The surface that the binder covers on the putative catalytic core domain protein of the MazG family of NTP pyrophosphohydrolases, from Actinomycetes, is made of helices and their adjoining loops. Small nonpolar side chains and a tryptophan lie alongside acidic residues and exposed backbone. The binder is a nanobody, numbered here sequentially along its chain. All structures and changes in binding described below are computed predictions, not measurements.

Target sequence: MTSDAARDLVAISAWLDAHNGTRDPEAITWARIAKVSEEHGEAVAAFIGATGQNPRKGVTHTLDDVVDELLDVAVTALGAVEHLRGNRGEALDLLAAKIARVADRTRHAPAVSPTAHPTAPTP

Starting nanobody: QVQLQESGGGLVQPGGSLRLSCAASGSISSINEMGWYRQPPGKQREWVATITNSGIAVYADSVKGRFAISRDNAKNTVYLQMNDLKPEDTAVYYCNAFMVLSSSWGQGTQVTVSS

Predicted starting complex, target first:
């Protein structure tokens, strides 16, 4: 299951490299990185649509659309990682290591002193 | 630096087959993937097929099912088996090696499909 996703990310990245292979390689790397910003903009547009913030259009999207656009951001970013790491299938392992480091930091963040009534829901 | 040497082009009748070869030398450990592009007469160069070092192959829609890319790691050589050739496959075929900050191209080999 995880190895299928790693293989598919490599194939996506190699496909993108191939379609851009007549262009300057540094420009391709910039374009791969910049695509993440484009996908993020689509996620913002989807959330604007889901909340109806354009009064002329109203609600035009769902929260499922926002989730899909955020997943497009993730796939695009992981594809760029594959590109930078030689399309060797490393991106998901690198992501897992990054998640573990972030999670460890949150477990070691300074604790808020216990209170008489906790701010989180009771067990 | 990566150097690429292509071979295998020629004249073939429609429905025929050809096998192109591309031998890589030099700094081959830096290659992300190798592939084939083609430039039909009067048209821009277009992508055909790509293979990664681990053997993952991807193809342009126009050649899926007819062309097969493969790699012999011992010889640092990539092959393009072209079957069921059509007149629209007529082009100069270029081998490409792609790295993060550079690429290398062969000089091209002519493939002509004509009755």
């Amino acid at each position: 299951m995880t190895s299928d996703a790693a293989r598919d990310l490599v194939a996506i990245s190699a496909w993108l490299d191939a379609h851009n292979g007549t262009r300057d390689p540094e420009a391709i790397t910039w374009a791969r990185i910049a695509k993440v910003s484009e996908e993020h903009g689509e996620a913002v547009a989807a959330f604007i649509g889901a909340t109806g913030q354009n009064p002329r259009k109203g609600v035009t999207h769902t929260l499922d659309d926002v989730v899909d656009e955020l997943l497009d951001v993730a796939v695009t970013a992981l594809g760029a990682v594959e590109h930078l790491r030689g399309n060797r299938g490393e991106a998901l392992d690198l992501l897992a290591a990054k998640i573990a480091r972030v999670a460890d930091r949150t477990r070691h963040a300074p604790a808020v002193s216990p209170t008489a009534h906790p701010t989180a829901p009771t067990p | 630096q990566v150097q690429l040497q292509e071979s295998g082009g020629g004249l073939v009748q429609p429905g025929g087959s050809l096998r192109l070869s591309c031998a890589a030398s030099g700094s081959i450990s830096s290659i992300n993937e190798m592939g084939w592009y083609r430039q039909p007469p009067g048209k821009q160069r277009e992508w055909v097929a790509t293979i990664t070092n681990s053997g993952i192959a991807v193809y342009a829609d126009s050649v899926k099912g007819r062309f097969a890319i493969s790699r012999d790691n011992a010889k640092n050589t990539v092959y393009l088996q072209m079957n069921d050739l059509k007149p629209e496959d007529t082009a100069v075929y270029y081998c490409n090696a792609f790295m993060v900050l550079s690429s290398s191209w062969g000089q091209g080999t002519q493939v002509t499909v004509s009755s």

At the outset, the nanobody's CDR2 residues Ile56 and Val58 lie along the target helix from Arg7 to Trp15. Framework residues Tyr37, Arg45, Trp47 and Trp105 extend the cover from Trp15 to Thr22. CDR1 meets the target around His83, Gly86 and Asn87, with its Glu33 also near the target's Asp17, while CDR3 reaches Asp17, Leu84 and the helix from Pro25 to Thr29.

The first round changes Leu101 to His in CDR3 and gives a poorer predicted binder. The leucine rests against the target's Glu26, whereas the histidine variant cannot be placed with confidence, so its contacts are unknown. A polar ring may be a poor substitute for the leucine's nonpolar surface. The starting design remains the running best.

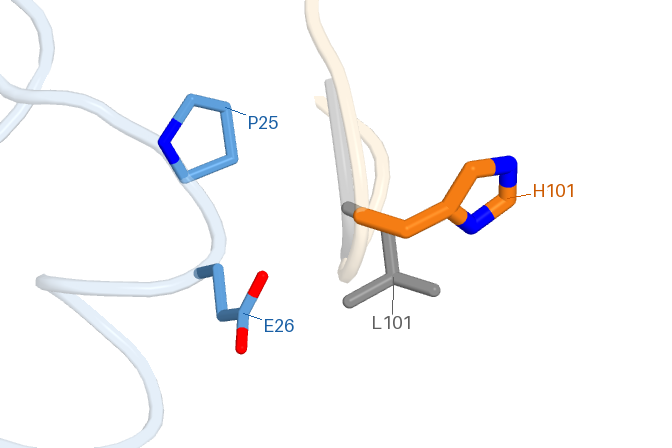
Leu101 to His beside target Pro25 and Glu26, with the old side chain gray, the new one orange and target residues blue. The close-ups each come from a single predicted structure, whose polar contacts are dashed; a bond that most other predictions lack is treated as absent in the text.

Val100 to Arg, also in CDR3, is expected to help. Valine packs against the target's Leu84 and makes a backbone hydrogen bond to Thr29, and arginine exchanges these for a hydrogen bond to the backbone of Leu84. Backbone carbonyls near the end of a helix often lack partners, so a long hydrogen-bond donor plausibly suits this spot. Arg100 is carried forward.

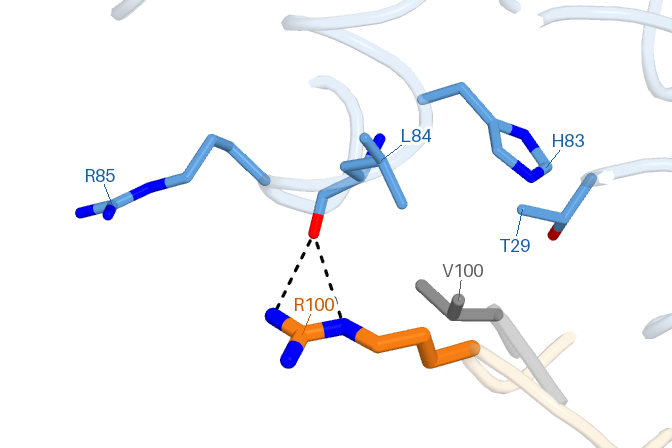
Val100 to Arg, with target Thr29, His83, Leu84 and Arg85.

Pairing Phe98 to Ser with the reversal of Arg100 to Val leaves predicted binding about the same. Valine recovers its earlier contacts, while serine keeps no steady hold on the target's Asp17, Pro25 and Ile28, which the phenyl ring covers. Since this variant differs from the start only at position 98 yet matches the running best, the ring appears dispensable. Neither substitution is kept.

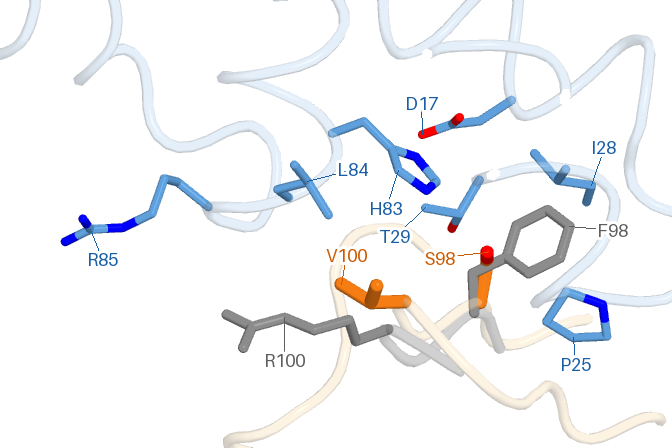
Phe98 to Ser and Arg100 to Val, with target residues including Asp17, Pro25, Ile28, Thr29 and Leu84.

With Ile56 to Phe in CDR2, the modelled interface deteriorates sharply. Isoleucine fits against Arg7, Val10 and Ala11 on the target helix, and no reliable arrangement emerges for phenylalanine. Both are hydrophobic, which suggests that this patch selects for size and shape as well.

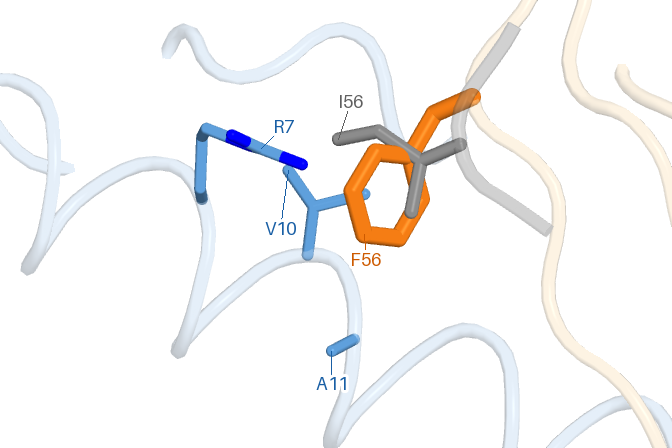
Ile56 to Phe against target Arg7, Val10 and Ala11.

Leu101 to Ile is expected to hurt. The leucine's contact with the target's Glu26 gives way to an uncertain placement of the binder. Moving the branch closer to the backbone preserves size and hydrophobicity, but may alter the side chain's reach or the shape of CDR3.

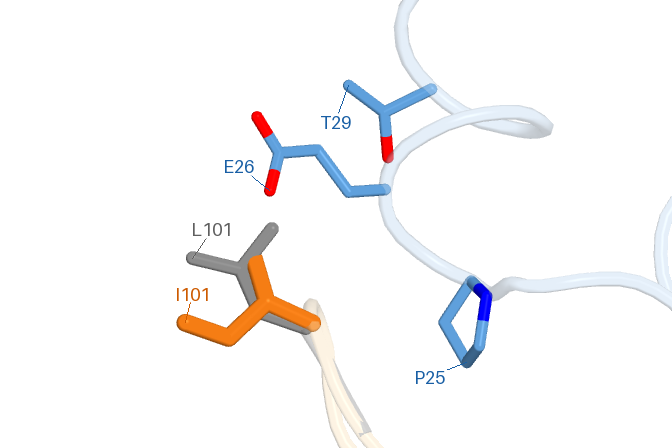
Leu101 to Ile near target Pro25, Glu26 and Thr29.

In CDR1, Asn32 to Arg makes a far poorer predicted binder. In the running best, asparagine lies against the target's Gly86, while the arginine variant has no well-defined position. Contact with a glycine means a close approach to the main chain, which may suit a short amide better than a long, charged group.

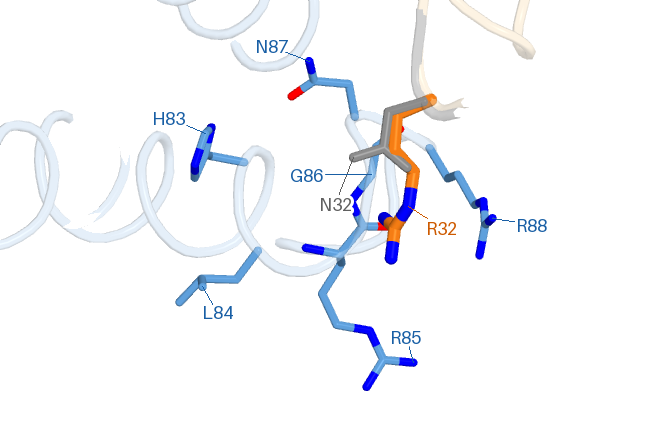
Asn32 to Arg, laid onto the earlier design's pose, with target His83 through Arg88.

The next round combines Ile56 to Arg with Ser102 to Phe, and the modelled interface deteriorates severely. Isoleucine's fit against the target's Arg7, Val10 and Ala11 is given up, along with a serine that only grazes Pro25, and the new contacts cannot be established. An arginine near Arg7 could be repelled, but the effects of the two substitutions cannot be separated.

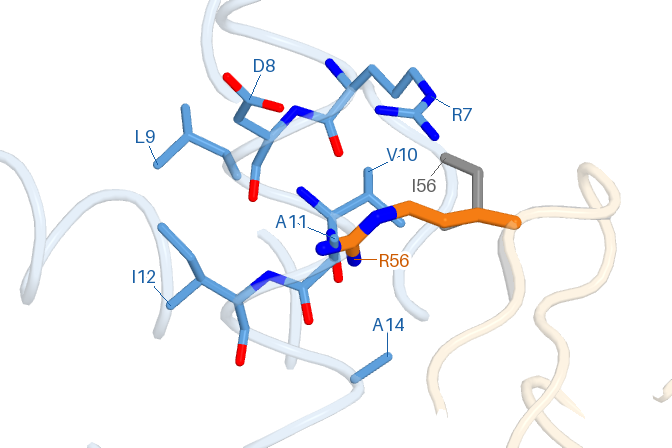
Ile56 to Arg, superimposed on the earlier design's pose, with target residues including Arg7, Val10 and Ala11.

Val58 to Phe together with Ser102 to Val is expected to hurt greatly. The binder's Val58 sits on the target's Ala11 and Ala14, and the variant yields no trustworthy binding geometry. Alanines let a partner come close to a helix, so a phenyl ring might force the surfaces apart, although the change at position 102 could also contribute.

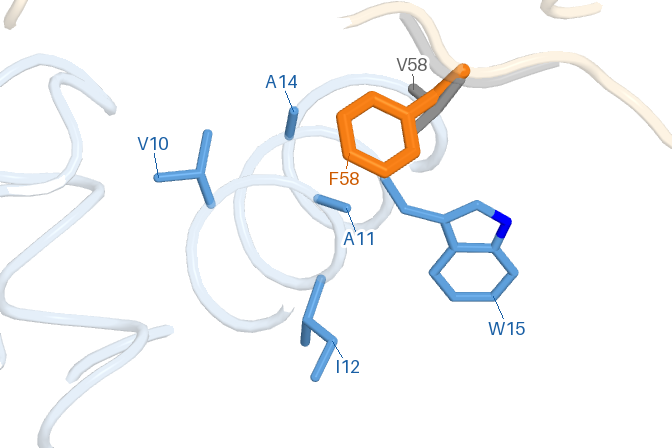
Val58 to Phe, overlaid on the earlier design's pose, with target residues including Ala11, Ala14 and Trp15.

On its own, Ser102 to Met gives a poorer predicted binder. Serine makes only glancing contact with the target's Pro25, and methionine's position is uncertain, so the contacts do not explain the loss. A small polar residue may suit the CDR3 loop itself, which would also fit both paired rounds involving this position.

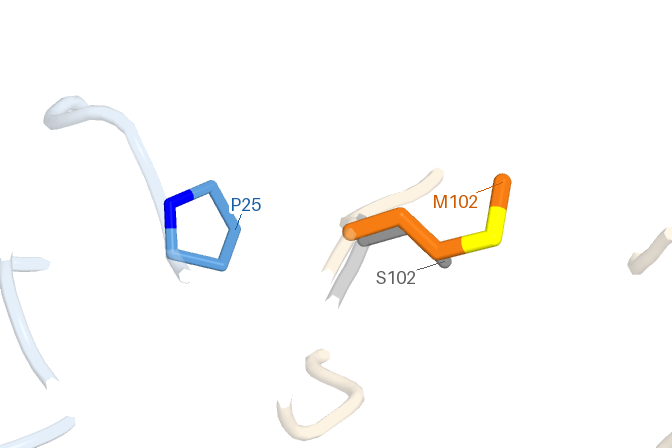
Ser102 to Met next to target Pro25.

When Asn32 changes to Leu, the modelled interface deteriorates steeply. The contact with the target's Gly86 has no dependable counterpart in the variant. Leucine is close to asparagine in size, so excess length cannot be the whole difficulty here, and the polar amide probably matters.

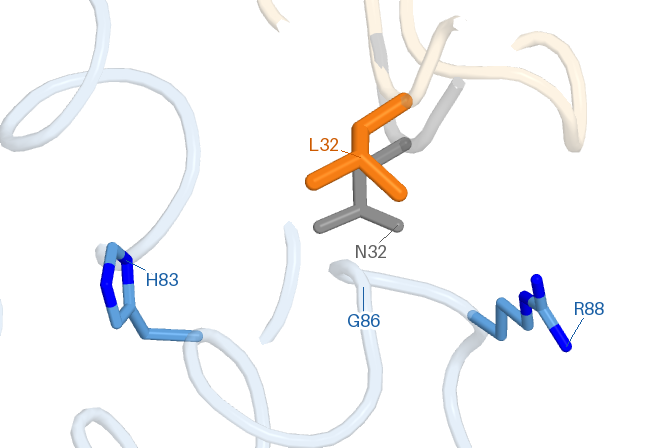
Asn32 to Leu, with target His83, Gly86 and Arg88.

Ser54 to His in CDR2 is expected to hurt. Serine just brushes the target's Asn87, and histidine finds a contact with Arg88, but the binder's Arg100 loses its hydrogen bond to the Leu84 backbone. The added packing may shift the binder enough to cost a more useful interaction elsewhere.

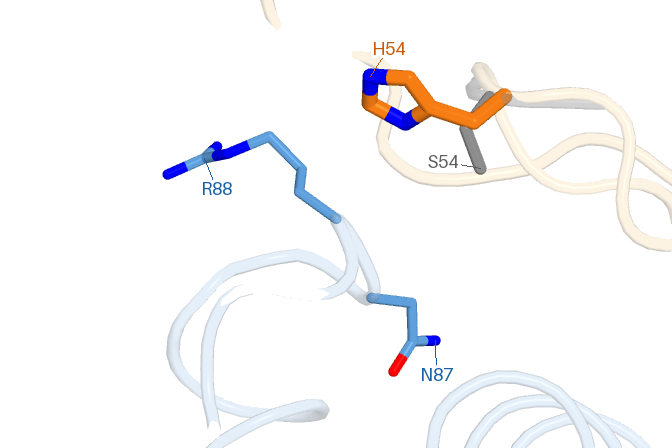
Ser54 to His beside target Asn87 and Arg88.

Asn32 to Ala produces a much poorer predicted binder. Trimming the side chain that meets the target's Gly86 leaves the complex poorly defined. Larger, similarly sized and smaller replacements have now all fared badly, which points to the amide itself. It hydrogen-bonds to the target's His83 backbone in the starting design, but that bond is not seen in the running best, so a role in shaping CDR1 is also possible.

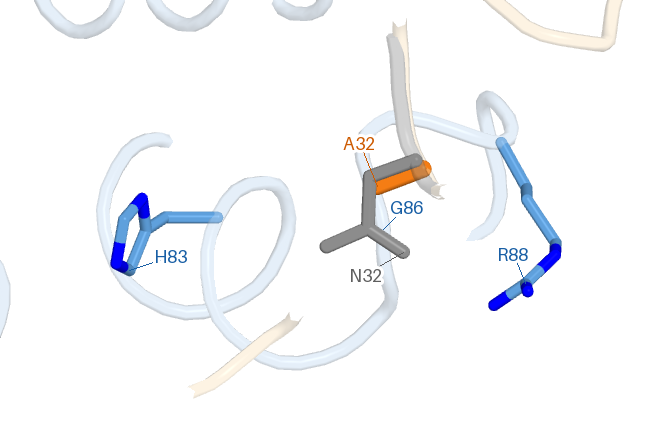
Asn32 to Ala near target His83, Gly86 and Arg88.

With Glu33 to Asn in CDR1, the modelled interface improves greatly. Glutamate hydrogen-bonds to the target's Asn87 but holds its negative charge close to Asp17. Asparagine keeps the bond to Asn87 and bonds to Asp17 as well, and the binder's Leu101 gains contact with the target's Thr29. The likely explanation is that a neutral amide, able to both donate and accept hydrogen bonds, turns a repulsion into an attraction. Asn33 joins Arg100 in the running best.

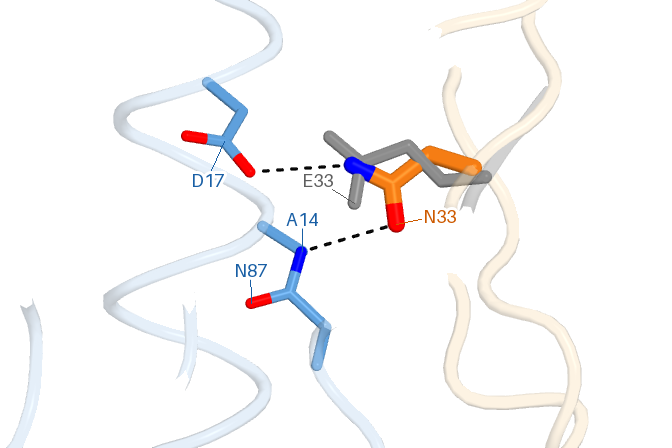
Glu33 to Asn among target Ala14, Asp17 and Asn87.

On this background, Leu101 to Phe makes no appreciable difference to predicted binding. Leucine now rests on the target's Thr29, and phenylalanine spans both Thr29 and Glu26. The site seems to accommodate a nonpolar ring without rewarding the extra contact, and leucine stays.

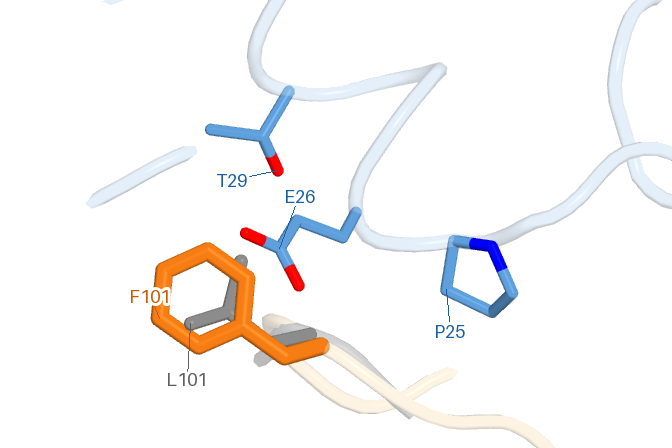
Leu101 to Phe, with target Pro25, Glu26 and Thr29.

Changing Leu101 to Glu yields a poorer predicted binder. Glutamate leaves the target's Thr29 and scarcely reaches Pro25, perhaps because nearby Glu26 repels it. The effects spread: the binder's Thr52 gains contact with Val10, but its Tyr37 loses its packing against Gly21 and Thr22, and its Arg45 parts from Thr22. Taken together, the variants at position 101 suggest a preference for a nonpolar side chain that does not branch next to the backbone.

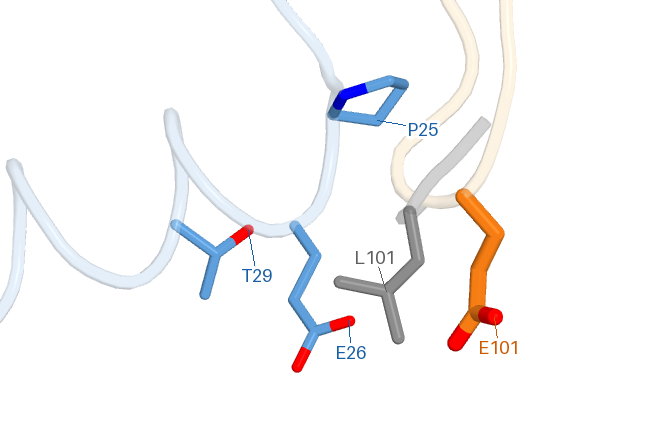
Leu101 to Glu beside target Pro25, Glu26 and Thr29.

Thr52 to Ile in CDR2 is expected to hurt badly. Both side chains only skim the target's Val10, Ala14 and Asn87, but the hydrogen bond from the binder's Asn33 to Asp17 disappears. The larger isoleucine may disturb that neighbouring interaction without gaining any packing of its own.

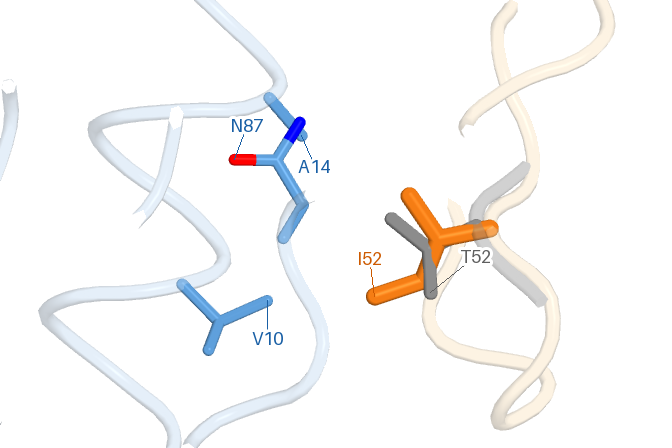
Thr52 to Ile near target Val10, Ala14 and Asn87.

Thr52 to Val combined with Phe98 to Leu gives a better predicted binder. Valine, similar in shape to threonine but with a methyl in place of the hydroxyl, turns marginal contacts with the target's Val10 and Asn87 into packing. Leucine keeps the phenylalanine's contacts with Asp17 and Pro25 and gives up Ile28 and His83. Valine may supply nonpolar surface without isoleucine's bulk, but neither substitution is tested alone, so the gain belongs to the pair. Both are kept.

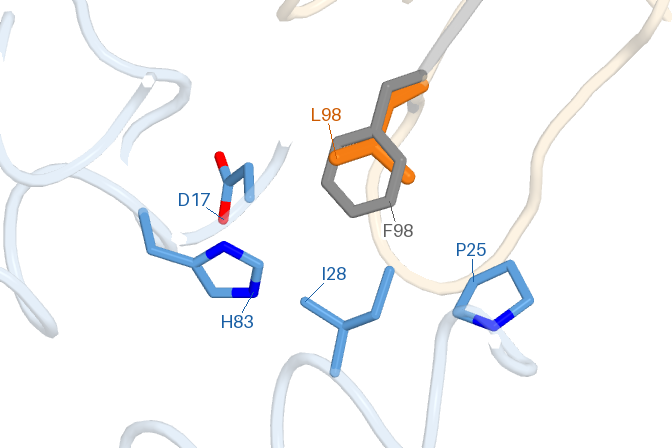
Phe98 to Leu, with target Asp17, Pro25, Ile28 and His83.

The best design overall carries Glu33 to Asn, Thr52 to Val, Phe98 to Leu and Val100 to Arg. It is a far better predicted binder than the start, and its interface is modelled with moderate confidence.

Final nanobody: QVQLQESGGGLVQPGGSLRLSCAASGSISSINNMGWYRQPPGKQREWVATIVNSGIAVYADSVKGRFAISRDNAKNTVYLQMNDLKPEDTAVYYCNALMRLSSSWGQGTQVTVSS

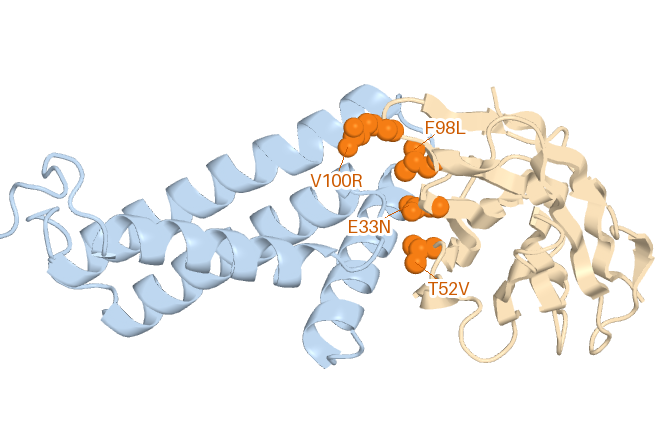
The whole final complex, with the target pale blue, the binder pale orange and the side chains that differ from the start as orange spheres.

Against this target, the predictions favor compact aliphatic side chains along the helix bearing Val10, Ala11 and Ala14, supplied by the binder's Val52, Ile56 and Val58. At the polar patch they favor well-placed hydrogen-bonding groups: Asn33 between the target's Asp17 and Asn87, Asn32 beside Gly86, and Arg100 reaching the Leu84 backbone. In CDR3, position 98 need not be aromatic, and position 101 accepts leucine or phenylalanine. The framework's Tyr37, Arg45, Trp47 and Trp105 cover the target from Trp15 to Thr22, though no substitution tests them.

The predictions disfavor negative charge near the target's Asp17 or Glu26, replacement of the binder's Asn32, and added bulk at binder positions 52, 54, 56, 102 and possibly 58. They also weigh against a new contact that comes at the price of a hydrogen bond to Asp17 or Leu84.